Designing a minibinder against a bacterial polyketide cyclase

How can a small helical protein grip a surface that is both oily and charged? This site on a bacterial polyketide cyclase offers phenylalanines, leucines and prolines, with arginines among them. A binder must cover the nonpolar groups while leaving the charges in contact with water or a polar partner.

Target sequence: MWTAQHSLIVKSTPEKVWQVWRDVEHWNSWDASIQWSKMEGPFEVGTKGVVKAQNGPAARFKITECTLKRSFTTSSRLPLATLHFIHTLKPTKAGVELIHTIEMVGPLTFFFARCLGKSLAEGVPKAMRKLKKQIES

Starting binder, 80 residues: MNAAERLRRERRLVRLIIEFYRRFMRHGDNDSPEMEQIFQRFFQAAMQLWAILEDDEDDEEEAEELEEELEEILEELEEQ

Predicted structure:
Amino acid sequence: MWTAQHSLIVKSTPEKVWQVWRDVEHWNSWDASIQWSKMEGPFEVGTKGVVKAQNGPAARFKITECTLKRSFTTSSRLPLATLHFIHTLKPTKAGVELIHTIEMVGPLTFFFARCLGKSLAEGVPKAMRKLKKQIES
Amino acid sequence: MNAAERLRRERRLVRLIIEFYRRFMRHGDNDSPEMEQIFQRFFQAAMQLWAILEDDEDDEEEAEELEEELEEILEELEEQ
Repeated sequence: MWTAQHSLIVKSTPEKVWQVWRDVEHWNSWDASIQWSKMEGPFEVGTKGVVKAQNGPAARFKITECTLKRSFTTSSRLPLATLHFIHTLKPTKAGVELIHTIEMVGPLTFFFARCLGKSLAEGVPKAMRKLKKQIES
Repeated sequence: MNAAERLRRERRLVRLIIEFYRRFMRHGDNDSPEMEQIFQRFFQAAMQLWAILEDDEDDEEEAEELEEELEEILEELEEQ
């Protein structure tokens, strides 16, 4: 297993964070690694979507976990590996703690992590800082 | 491309990735700039092929060209 994680606090509400997270077609407003993205249905478990990264072909994903105003996960299939993007929020006294976690699992994880790992790990904090600015602005 | 052909190409891609990984990991200096370029070229071609195979609207000719590119890169790795 390969993993990367980042957390920060946003001075906002779970409701506002959720509305930005579920707005898949505007993920590129806070995640510079995304050129465009879209959902092929409602924001719920089982629904598929597509993300086009700035560098690379468009990739399909599926929502594999979704707990209203708490967390959601998208998962993408790779040859003998799976890439999970996990998003969790927790209300705190200072605001809402956001946690973005990337996991790669499967027999060929090391192969994909070798190419993607550094950019994914560096990209998560950058995207989250932009997300925070967007929500708090 | 039909479902049987798509599955055949997916299996071939998996075998090519496994073989590339084996050869790459056996290489004693697999973090050099030259080895990194070889890995990135293989990865990019593999991801392009995977995207074609996951999309039912794929192009068999492009898939064949990518498979040939992957094999050529694998041979380049053997010569390193």

Nothing here has been made or tested in a laboratory, and all structures and binding effects are predictions. Substitutions are always in the binder. Each mutant is built from the current lead, the best design so far, and compared with it.

1. What does F43L do? F43, in the binder's second helix, rests against target F111, F112, C115 and L116. Result: The calculation strongly disfavors it. Leucine keeps C115 and L116 but loses the target phenylalanines. Elsewhere, binder E10 loses its salt bridge to target R77, and binder Y21 leaves target F110. A flat ring probably suits this patch better than a branched chain.

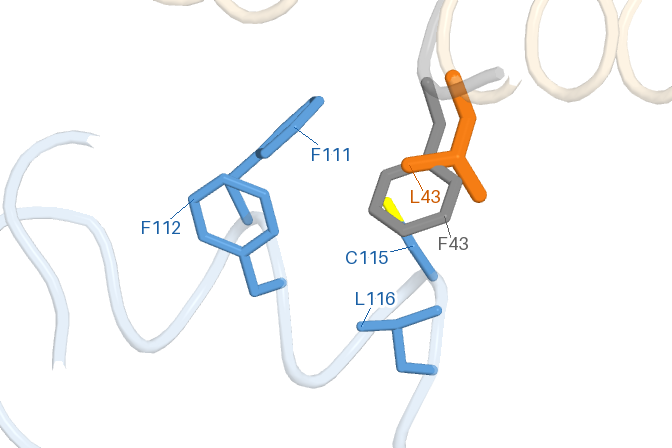
F43L beside target F111, F112, C115 and L116, with the old side chain gray, the new one orange and the target's residues blue. Dashes in these pictures mark polar contacts in a single prediction; some don't hold up in repeat predictions, and the text doesn't count them.

2. How does I17L+F24K fare? Both sit in the first helix, I17 against target P79, L108 and F111, and F24 against target R114. Result: The pair is predicted to destabilize the complex. Leucine keeps the same partners, but lysine brings a positive charge close to R114, and binder F42 loses target F111. Repulsion is a plausible cause, though neither substitution is isolated.

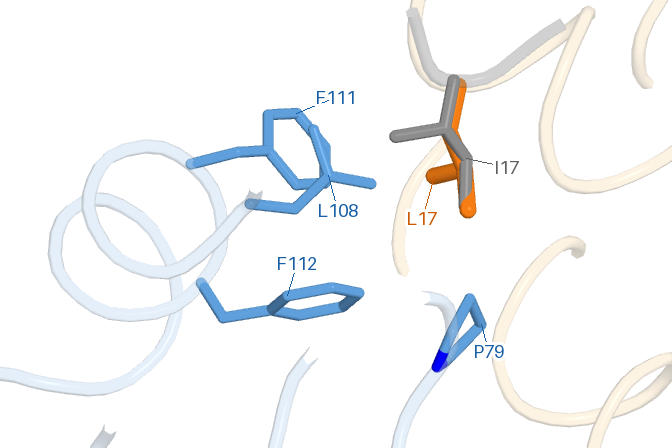
I17L with target P79, L108, F111 and F112.

3. What happens with N30P+F43L? N30, in the loop between the helices, makes a backbone hydrogen bond with target R114, while F43 covers the patch around target F112. Result: This mutant is heavily disfavored by the calculation. Proline only grazes R114, and leucine touches target F111, F112 and C115 but not L116. Since F43L alone does so poorly, the proline's share is unknown.

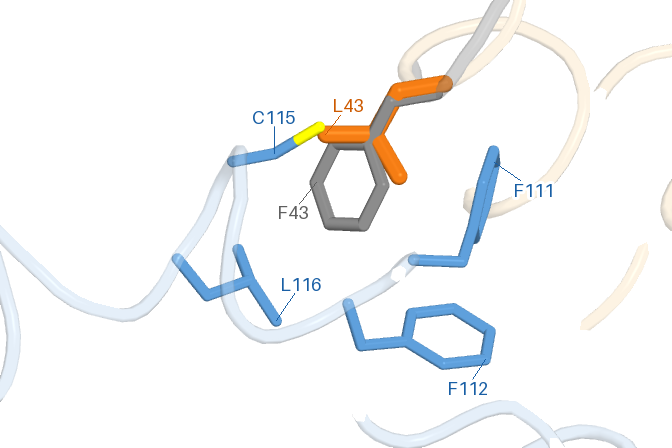
F43L with target F111, F112, C115 and L116.

4. And I17M+F42Q? I17 lies against target P79, L108 and F111, and F42 meets F111 from the second helix. Result: A large destabilization is predicted. Methionine keeps those partners and adds target F112, while glutamine still touches F111. A flexible chain at 17 or a polar amide against an aromatic ring could each be costly.

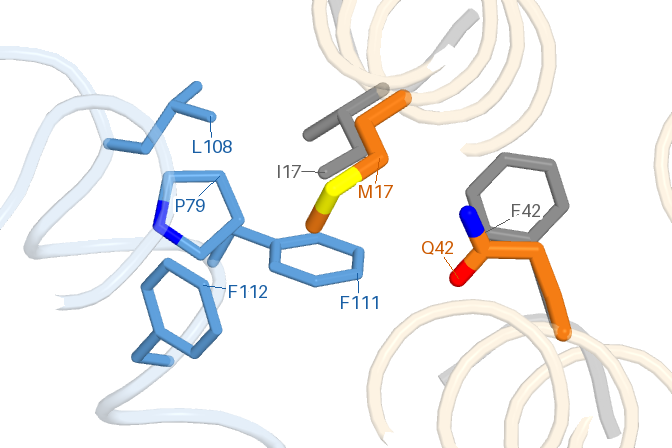
I17M and F42Q with target P79, L108, F111 and F112.

5. What follows from L13D+N30L? L13, in the first helix, only brushes target P79, and N30 has its backbone hydrogen bond with target R114. Result: The calculation disfavors this by a wide margin. Aspartate likewise brushes P79, and leucine hardly reaches R114. The lost hydrogen bond may matter, as may aspartate's poor helix-forming tendency.

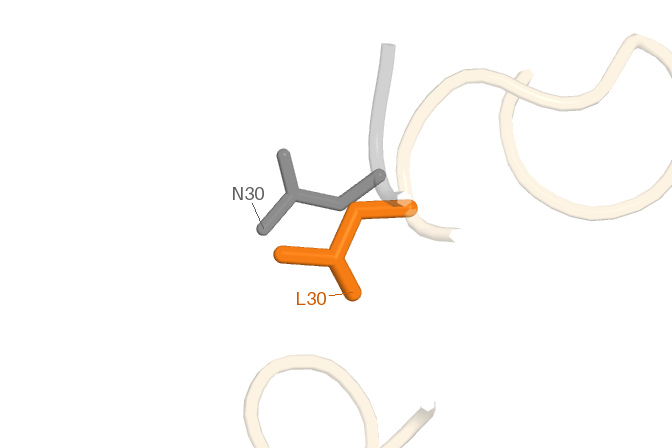
N30L, with no target residue near enough to be drawn.

6. How does Q44H+E78I compare? Neither Q44, in the second helix, nor E78, near the binder's C terminus, has a lasting contact with the target. Result: The calculation favors the pair, which becomes the current lead. The new residues make no steady contact either, so contacts do not explain the gain, and neither can be credited alone.

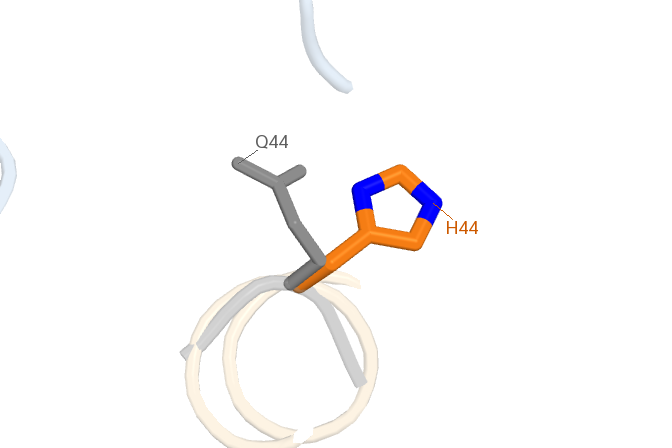
Q44H, with no target residue near enough to be drawn.

7. What does E10M+A51Q bring? E10, in the first helix, forms a salt bridge with target R77, and A51, in the second, sits against target P57. Result: The complex is predicted to be greatly destabilized. Methionine finds no steady partner and glutamine just skims target A58, although binder M47 gains target P79. Losing the charge pair and crowding a small residue's space may both contribute.

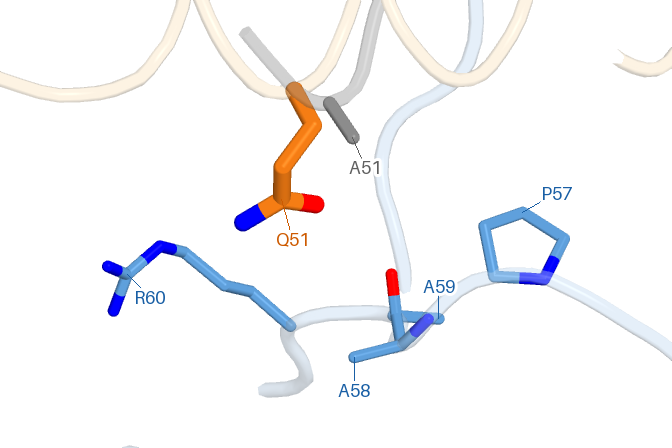
A51Q with target P57, A58, A59 and R60.

8. What about E10L alone? Again the glutamate being replaced is paired with target R77. Result: It is disfavored by the calculation. Leucine makes no lasting contact, and binder E54 also loses its bridge to R77, while binder M47 picks up target P57. As with methionine, an uncharged chain seems a poor replacement for an acid facing arginine.

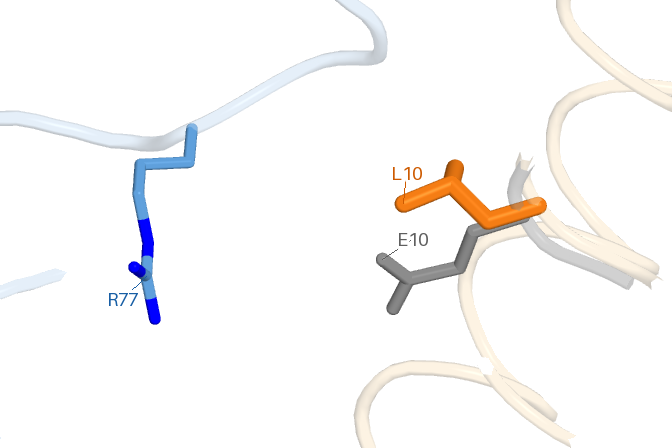
E10L with target R77.

9. What does the added hydroxyl of F43Y do? The original ring contacts target F111, F112, C115 and L116. Result: The substitution is predicted to destabilize the complex. Tyrosine keeps every partner, so the contacts leave this unexplained. Perhaps the hydroxyl makes the side chain too long for the patch.

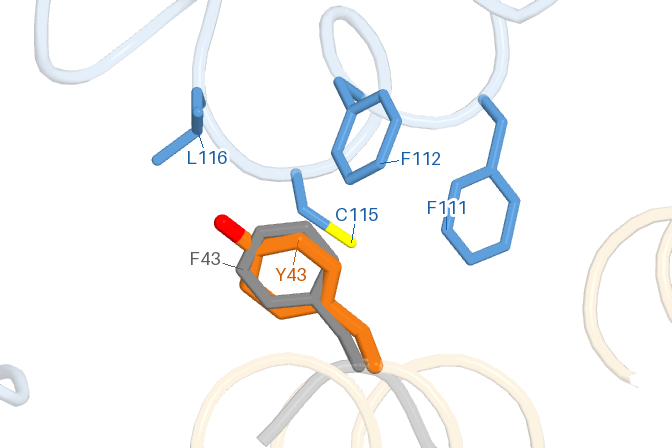
F43Y with target F111, F112, C115 and L116.

10. How does F43L behave in the lead carrying Q44H+E78I? Here too, F43 lies on target F111, F112, C115 and L116. Result: The calculation again strongly disfavors it. This time leucine retains all those partners, and binder M47 gains target L78. Touching the same residues apparently does not reproduce the fit of a ring.

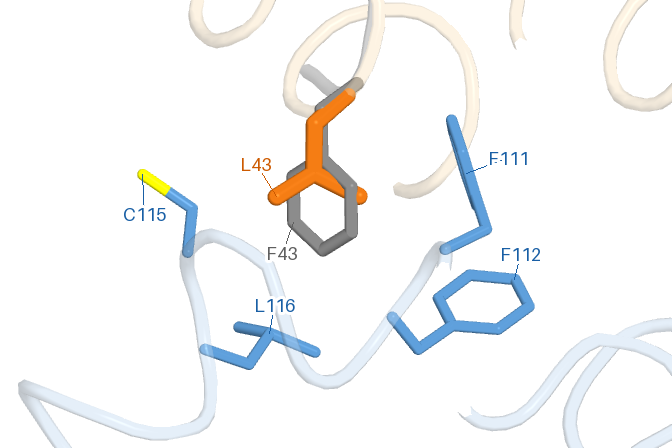
F43L with target F111, F112, C115 and L116.

11. What of F39L, one helical turn away? F39 contacts target F111, R114 and C115. Result: It is predicted to stabilize the complex and joins Q44H+E78I in the current lead. Leucine keeps R114 and C115, but both it and binder F43 give up F111. In exchange, binder F20 meets F111, binder Y21 reaches R114, and binder Q40 hydrogen-bonds to the backbone of C115. The smaller side chain may let its neighbors settle against the target helix.

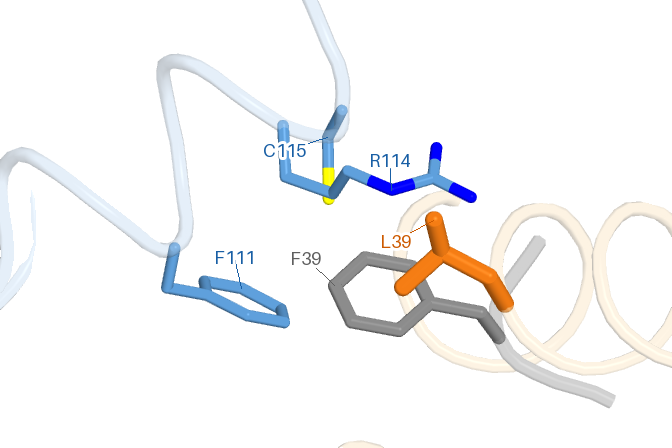
F39L with target F111, R114 and C115.

12. What does a ring do in I17F? The isoleucine sits among target P79, L108 and F111. Result: The predicted destabilization is large. Phenylalanine adds target F112, and binder L39 gains target F111. However, binder Y21 and F24 lose target R114, and binder Q40 loses its hydrogen bond. The extra bulk probably shifts the helices out of position.

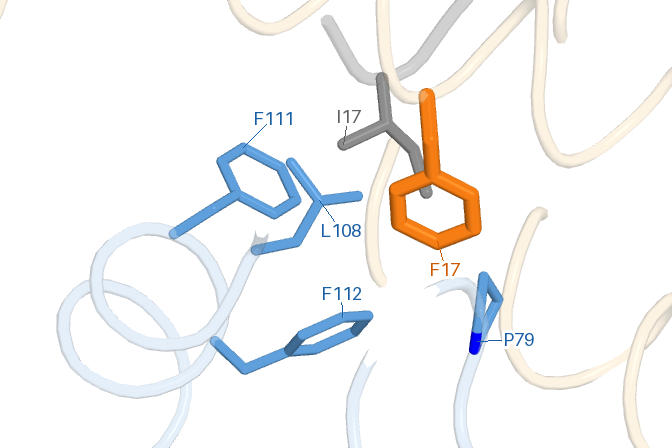
I17F with target P79, L108, F111 and F112.

13. How does I17L+W50N turn out? I17 touches target P79, L108 and F111. W50, in the second helix, covers target R77, L78 and P79 and hydrogen-bonds to the R77 backbone. Result: The calculation disfavors the pair. Leucine adds target F112, but asparagine retains only P79. Binder L39 gains F111, while binder Y21, F42 and E54 lose target R114, F111 and R77 respectively. Asparagine may be too short, though leucine could share the cost.

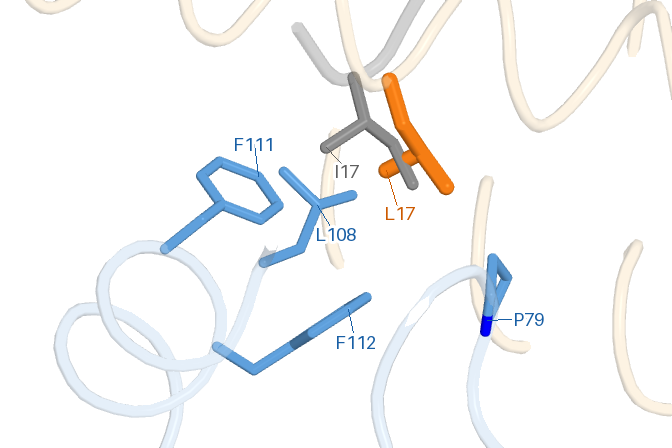
I17L with target P79, L108, F111 and F112.

14. What comes of F42Y+F43H? F42 leans on target F111, and F43 now lies on target F112, C115 and L116. Result: Predicted stability is about unchanged, and the current lead stands. Tyrosine scarcely touches F111, while histidine keeps the partners of F43. A compact, flat ring may matter more at 43 than hydrophobicity alone, although histidine appears only in this pair and with L39 present.

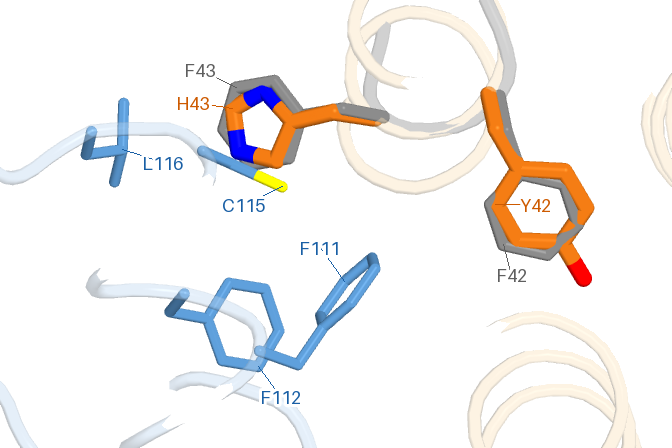
F43H and F42Y with target F111, F112, C115 and L116.

15. What does W50H change? The tryptophan spans target R77, L78 and P79 and hydrogen-bonds to the R77 backbone. Result: The calculation neither favors nor disfavors it, so W50 stays. Histidine preserves the hydrogen bond and the contacts with L78 and P79, though packing against R77 and its salt bridge with binder E54 disappear. A ring with an NH donor seems to supply what is needed.

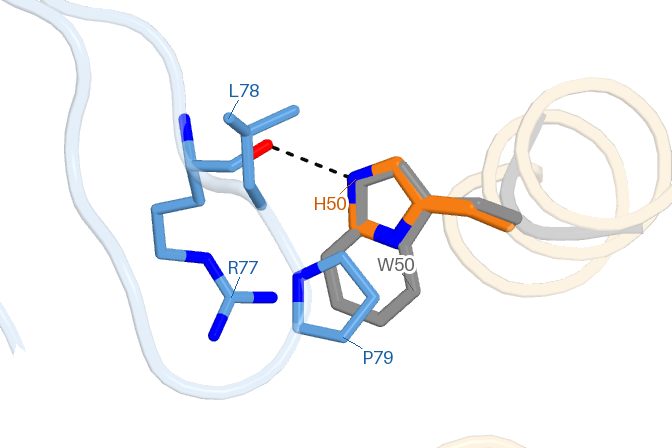
W50H with target R77, L78 and P79.

16. What is the effect of Y21F+E36F? Y21, in the first helix, touches target F110, F111 and R114, and E36, in the second, forms a salt bridge with R114. Result: Little change in stability is predicted, and the pair is not kept. F21 retains the target phenylalanines but leaves R114, while F36 only grazes R114 and target C115. The hydroxyl and this bridge appear dispensable, unless opposing effects cancel.

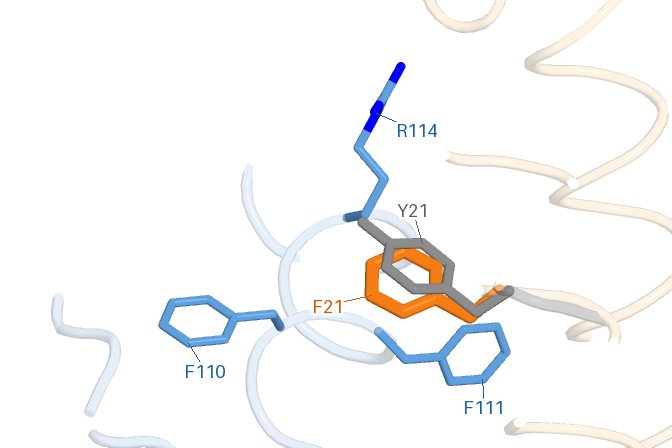
Y21F with target F110, F111 and R114.

The best design is mutant 11, carrying F39L+Q44H+E78I. The calculation strongly favors it over the start and models its interface with confidence.

Final binder: MNAAERLRRERRLVRLIIEFYRRFMRHGDNDSPEMEQILQRFFHAAMQLWAILEDDEDDEEEAEELEEELEEILEELIEQ

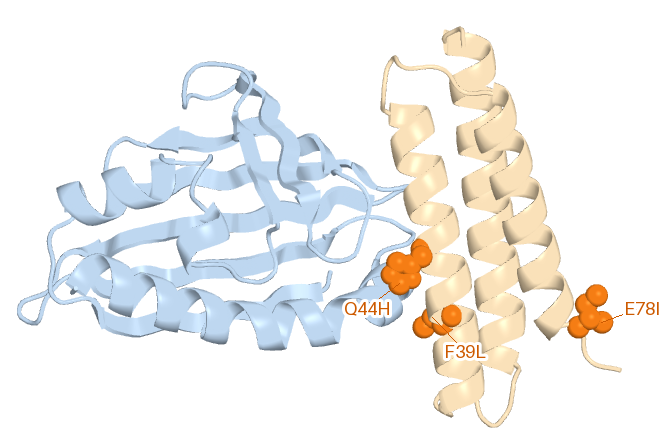
The final complex, with the target pale blue, the binder pale orange and the side chains that differ from the start as orange spheres.

What, then, does this target want? The predictions favor a well-fitted nonpolar core around target F111 and its neighbors, formed by binder I17, F20, Y21, F42 and F43. They prefer isoleucine to a bulky ring at 17, and leucine to phenylalanine at 39. At 43 they favor a compact ring: phenylalanine, or possibly histidine, rather than leucine or tyrosine.

Around that core, they favor an acid at 10 facing target R77, and tryptophan or histidine at 50 to hydrogen-bond with that residue's backbone. Binder F24 and N30 meet target R114, and Q40 bonds to the backbone of target C115. On the weaker evidence of paired substitutions, the predictions argue against a positive charge at 24, replacing N30, and glutamine at 42 or 51. Throughout, they reward side chains that fit alongside their neighbors, and extra contacts alone do not ensure a better predicted complex.